The surface covered by this binder lay across a set of helices and their neighbouring loops, where tyrosines and small hydrophobic side chains mixed with many acidic residues. It belonged to a bacterial DUF3806 domain-containing protein, and the binder was a helical miniprotein of 92 residues. Nothing here was measured, and every structure and outcome was a computational prediction.

The target sequence: MADDGFAALRLHSDAEFQSWLARDVEARDELYELIGHELGIGPASLDELEAFLLNRYPGPDDALRLDQRPVTDAAARHTGLVLVLGINGATWDIDLTDTDDAYYRLPVVRLPDGSAECPLSLVTAALDRRTGDYLSGVTGYLIEQHDTAD

The starting binder: SLKEVLERFKEVEERIVEGTMTYEEVKREVDEIEKIAKKYPELYRKSKKFIEEMKEAVEKGKFGKIGRYYLGFLLSYVNKVVKVLIKREKEQ

The two are predicted to dock like this:
């Protein structure tokens, strides 16, 4: 989607995607420094993250400004980490070929059933809805739907 | 028109997240979203997967807060598609 505000966050190749994956810990650590402490890895940590984002940004357009993209990207990484760790078989993925894909060239969490969830889109949706528990609510629903404890 | 579609779908998204509709009302709105989207071939093609997932979520009947948030999130994607298509019409 050409004008959804994500243009500078879209990746152009598998090499860029692998580089994006490799920077995950560093990028999230920069966010944790801004917050003032590390976040936990469960869905409850997303309420803290959402509170930080809502306090920092009046709306999603503010988070998508060029100078705010490292923070917004790191927030998406943390949100996706909660899903990857919370759902057995979930992995980071990207679609580099289907221009009709909703999340074309954006990092997604691929779920065990083959569906994709885009943490960046979820972060911007939380900034738009401003409930305070949107991130944890959506991720919690997904974790419950894919609870396949052996 | 696509502008009218966006206005309607955004209102439905808001009501879903706020929890002001019964299960039957949500089911009817999701069915209506699919019906409307099918009138616009490109909108339907780009949003079909999300509309199908919305219908599946409604059929599961999990209508607590987290289920409403998830439905709202799926519809927010459909609304992004409508916005992109509106912009393309203006550029023509």
């Amino acid at each position: 989607m050409a004008d959804d505000g994500f243009a500078a966050l879209r990746l152009h190749s598998d090499a860029e995607f692998q580089s994006w994956l490799a920077r995950d810990v560093e990028a999230r650590d920069e966010l944790y420094e801004l917050i003032g402490h590390e976040l936990g890895i469960g869905p409850a940590s997303l309420d803290e993250l959402e509170a930080f984002l809502l306090n920092r940004y009046p709306g999603p357009d503010d988070a998508l400004r060029l100078d705010q993209r490292p923070v917004t990207d790191a927030a998406a990484r943390h949100t996706g980490l909660v899903l990857v760790l919370g759902i057995n078989g979930a992995t980071w993925d990207i679609d580099l070929t289907d221009t009709d894909d909703a999340y074309y060239r954006l990092p997604v969490v691929r779920l065990p059933d083959g569906s994709a969830e885009c943490p960046l889109s979820l972060v911007t949706a939380a900034l738009d809805r401003r409930t305070g528990d949107y991130l944890s609510g959506v991720t919690g629903y997904l974790i419950e739907q894919h609870d396949t404890a052996d | 028109s696509l502008k009218e579609v966006l206005e309607r779908f955004k209102e439905v998204e808001e009501r879903i997240v706020e929890g002001t509709m019964t299960y039957e009302e949500v089911k009817r709105e999701v069915d209506e979203i699919e019906k409307i989207a099918k009138k616009y071939p490109e909108l339907y093609r780009k949003s079909k997967k999300f509309i199908e997932e919305m219908k599946e979520a409604v059929e599961k009947g999990k209508f607590g807060k987290i289920g409403r948030y998830y439905l709202g999130f799926l519809l927010s994607y459909v609304n992004k598609v409508v916005k992109v298509l509106i912009k393309r019409e203006k550029e023509q």

Each trial edited the best binder so far, which I'll call the parent sequence. Edited residues always belong to the binder, and the partners they touch belong to the target.

The first trial paired Y69H with K80V, both in the binder's fourth helix. Y69 had rested against T131, D133 and Y134, hydrogen bonding with the latter two, while K80 lay against F6. Predicted binding was reduced. The variant could not be placed reliably on the target, so there were no new contacts to explain why.

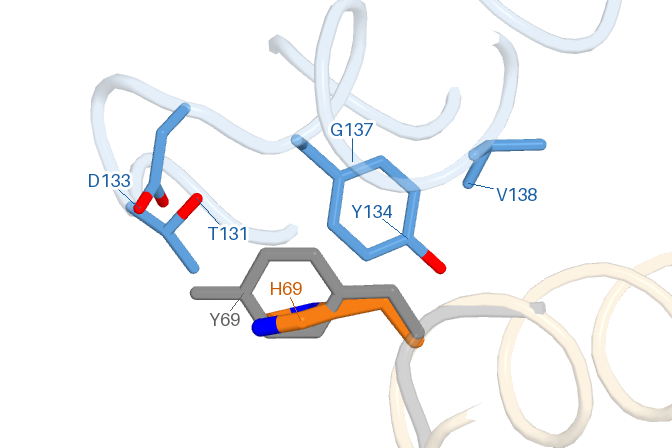
Y69H overlaid on the parent pose near T131, D133 and Y134, with the old side chain gray, the new one orange and target residues blue. Only one of the repeated predictions is pictured each time, with dashes for its possible hydrogen bonds; only those that persist from model to model count as bonds in the text.

Trial 2 made I66Q and Y70M in the same helix. I66 had touched G137 and Y141, and Y70 had touched Y141 and L142. The result was a large predicted gain, and this became the parent sequence. M70 kept the tyrosine's partners, while Q66 added G140 and a hydrogen bond to the Y141 backbone. That bond plausibly helped, although the two edits could not be separated.

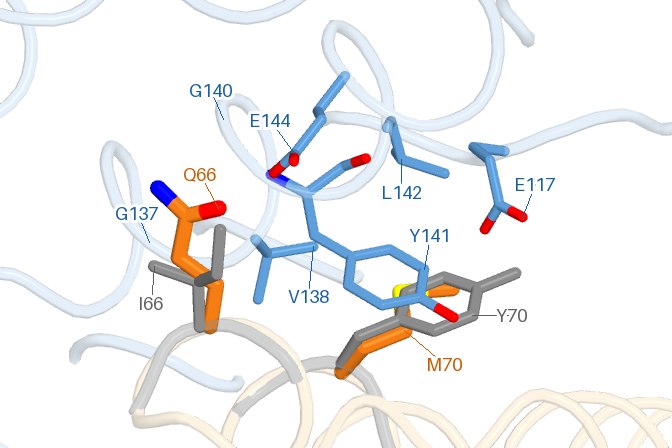
I66Q and Y70M beside target G137, G140, Y141 and L142.

Trial 3 took Y69H by itself, replacing the ring that met T131, D133 and Y134. Predicted affinity was far lower. Histidine still touched D133 and Y134 but lost T131 and both hydrogen bonds, suggesting that this spot needed tyrosine's reach and hydroxyl.

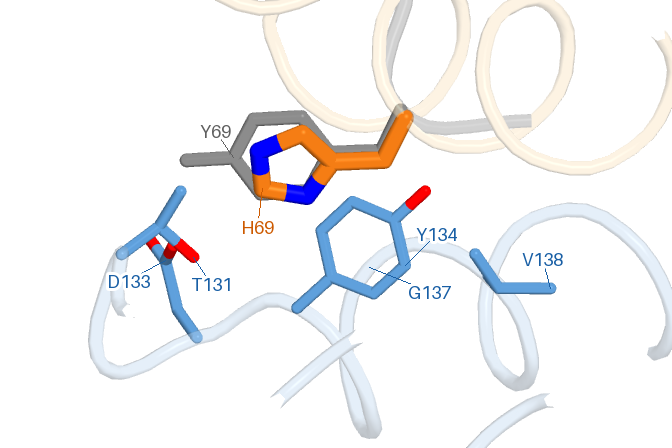
Y69H with target T131, D133 and Y134.

In trial 4, E53R in the third helix accompanied M70Y. E53 had sat near another negative charge, E117, and M70 lay against Y141 and L142. Predicted binding improved, and both edits entered the parent sequence. R53 formed a salt bridge with E117 and a hydrogen bond to the A116 backbone, and the restored Y70 also bonded to E117. Together they probably turned a source of repulsion into a partner.

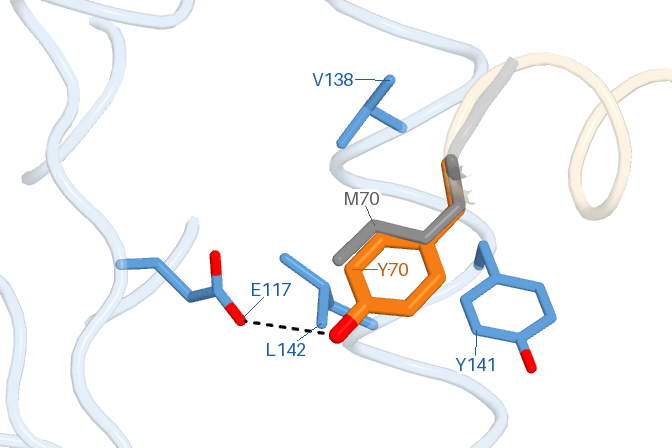
M70Y among target E117, Y141 and L142.

Trial 5 combined Y70M and Y77F. Y70 had hydrogen bonded to E117, while Y77, further along the fourth helix, touched A102 and Y103 and bonded to the A102 backbone. This variant was expected to be a weaker binder. Both new residues kept the packing, and F77 added S121, but both hydrogen bonds disappeared. Either missing hydroxyl might have contributed.

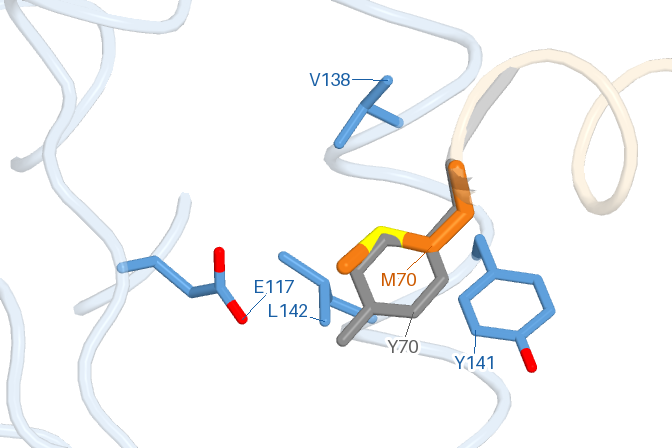
Y70M near target E117, Y141 and L142.

For trial 6, the edits were F73N and K80T. F73, midway along the fourth helix, had nestled among S121, L122, A125, Y134 and V138, and K80 in this parent bonded to T124. The pair was predicted to weaken binding greatly. N73 retained only L122 and Y134, and T80 merely grazed D4. A small polar residue probably left a largely hydrophobic pocket underfilled, though K80T may have shared the cost.

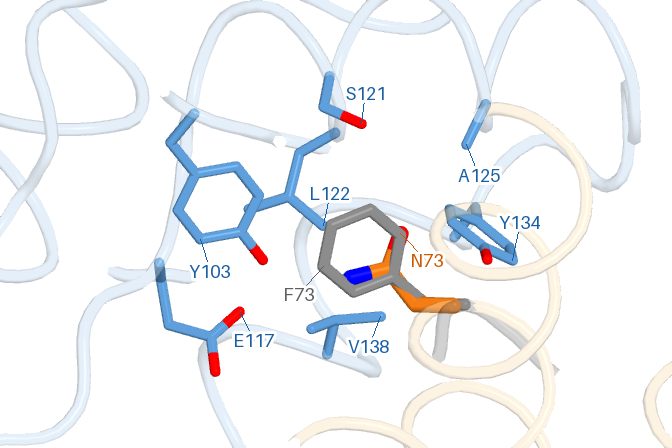
F73N amid target S121, L122, A125, Y134 and V138.

Trial 7 changed the same phenylalanine, with the same five neighbours, through F73R alone. A large predicted loss followed. Arginine bonded to S121 and formed a salt bridge with E117, but binder R53 and Y70 lost their own links to E117. New polar contacts apparently could not compensate for that competition and the missing ring.

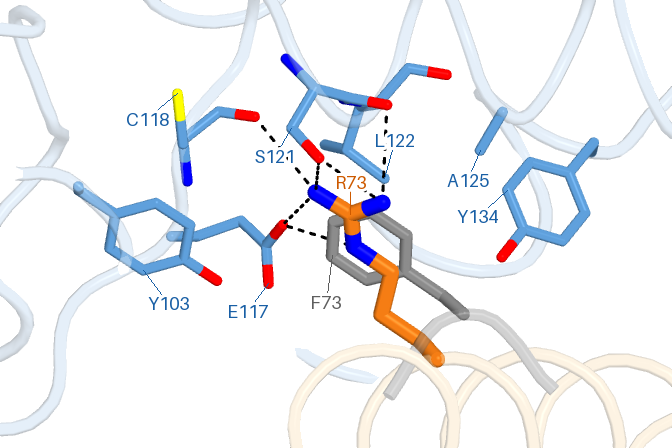
F73R with target E117, S121, L122 and Y134.

Trial 8 brought together F50P and F73L. F50, in the third helix, had leaned on A102 and Y103, while F73 occupied its pocket. Predicted binding was sharply reduced. The binder shifted, and neither new residue held a steady contact. Proline may have disturbed the helix, and leucine may have fitted the pocket poorly.

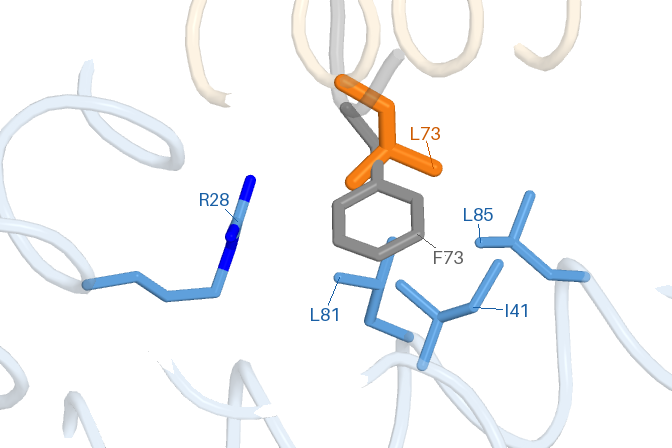
F73L, with the parent overlaid on the variant's pose, near target R28, I41, L81 and L85.

In trial 9, Y69S and Y77H replaced the tyrosine beside T131, D133 and Y134 and the one beside A102 and Y103. Predicted affinity was much lower. S69 touched only G137, whereas H77 hydrogen bonded to Y103 and S121. Given trial 3, losing Y69 was the likelier cause.

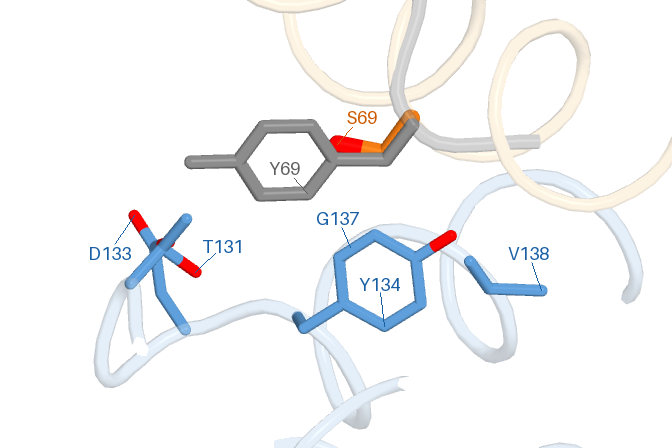
Y69S near target T131, D133, Y134 and G137.

Trial 10 moved to the third helix with R45K, where arginine had formed a salt bridge with D100. Predicted binding was essentially unchanged, and the parent sequence kept R45. Lysine only brushed D100, so that bridge seemed dispensable, perhaps because binder K46 could also pair with this aspartate.

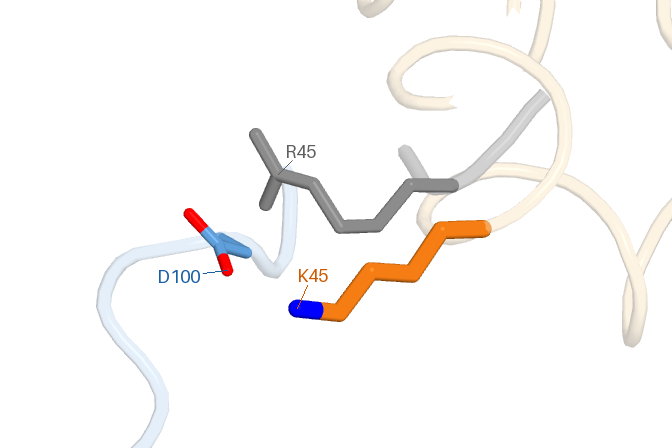
R45K beside target D100.

Trial 11 was Y70I, at the tyrosine that lay against Y141 and L142 and bonded to E117. The edit was predicted to weaken binding. Isoleucine preserved both packing partners but could not make the hydrogen bond, which suggested that hydrophobic contact was only part of what tyrosine supplied in this parent.

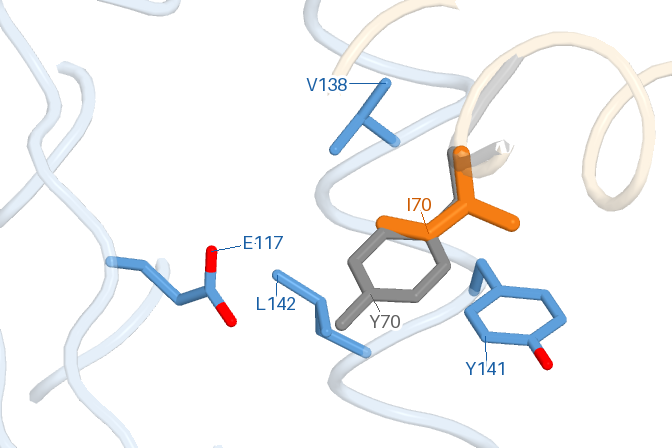
Y70I among target E117, Y141 and L142.

Trial 12 made F73L on its own, in the pocket lined by L122, Y134 and V138. This was expected to be a far weaker binder. It adopted a different pose, with L73 against target L81. Even another hydrophobic residue apparently could not stand in for the broad, flat ring.

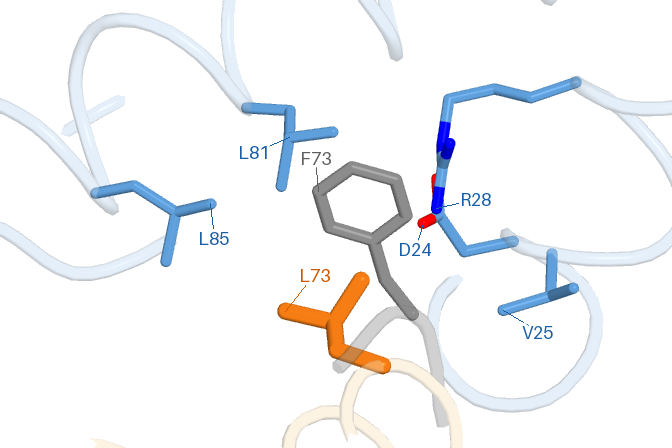
F73L, with the parent superimposed on the variant's pose, near target V25, R28, L81 and L85.

Trial 13 introduced K80F and K87L, toward the end of the fourth helix. K80 had bonded to T124, and K87 had no consistent partner in this parent. Predicted affinity stayed about level, and neither edit was kept. F80 settled against D4, F6 and A102, while L87 skimmed A2 and D3. The new packing may have offset the lost hydrogen bond.

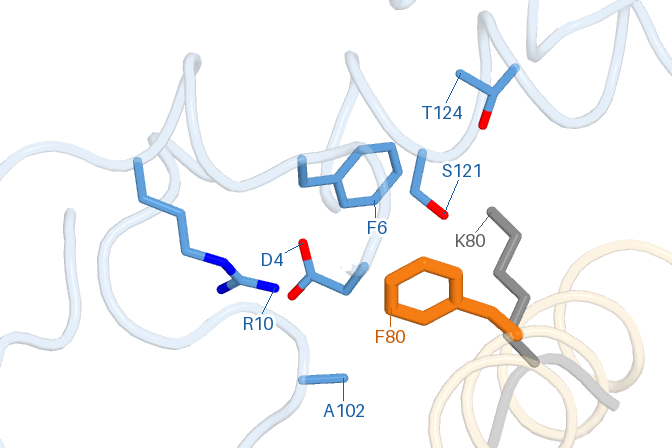
K80F with target D4, F6, A102 and T124.

Trial 14 joined Q66I with E91K. Q66 had touched G137, G140 and Y141 and bonded to the Y141 backbone, while E91, near the binder's end, had no lasting contact. The outcome was a predicted loss. I66 gave up G140 and the backbone bond, and binder Y70 lost its bond to E117. K91 found no steady partner, making position 66 the more likely explanation.

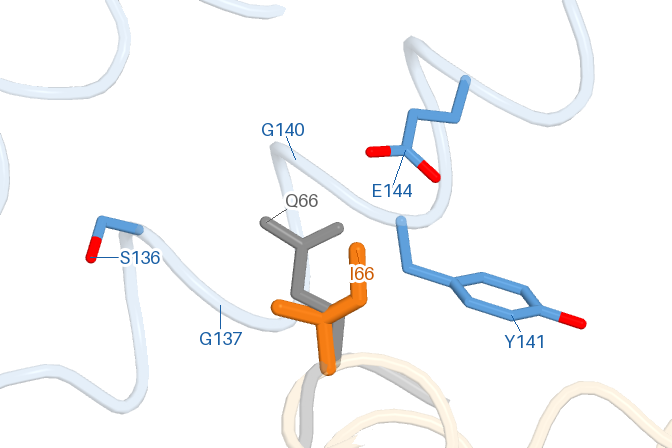
Q66I beside target G137, G140 and Y141.

Trial 15 made Y77N, at the tyrosine that touched A102 and Y103 and bonded to the A102 backbone. Predicted affinity was higher, and the edit was carried forward. N77 stayed against Y103 and hydrogen bonded to both Y103 and S121, and binder K80 gained a bond to S121. A compact amide seemed to suit these polar neighbours. Histidine had made similar bonds in trial 9, where Y69S may have masked any benefit.

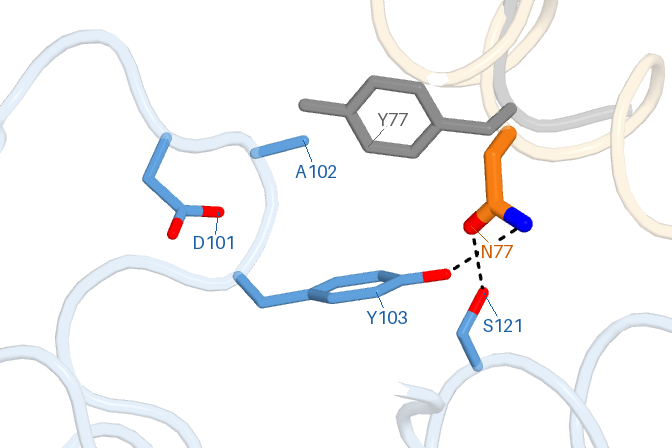
Y77N among target A102, Y103 and S121.

That variant was the best overall. It differed from the start by E53R, I66Q and Y77N, and its predicted binding was greatly improved, with a confidently modelled interface.

The final binder: SLKEVLERFKEVEERIVEGTMTYEEVKREVDEIEKIAKKYPELYRKSKKFIERMKEAVEKGKFGKQGRYYLGFLLSNVNKVVKVLIKREKEQ

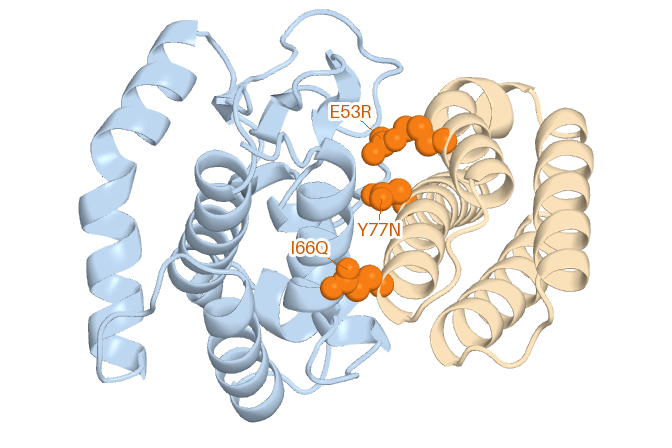
The final complex, with the target pale blue, the binder pale orange and side chains that differ from the start as orange spheres.

So what did this target want from a binder? Above all, the predictions favored two aromatic residues on the fourth helix: phenylalanine at 73 to fill the pocket around target L122, Y134 and V138, and tyrosine at 69 to lie against Y134 and bond to D133. Around them, they favored tyrosine at 70 to reach target E117 and asparagine at 77 to bridge target Y103 and S121. Glutamine at 66 and arginine at 53 also appeared useful, on the evidence of paired edits.

Binder positions 45, 80 and 87 tolerated some change. The things to avoid, by these predictions, were smaller residues at 69, aliphatic or polar replacements at 73, and probably a negative charge facing target E117 or a proline within the binder's third helix.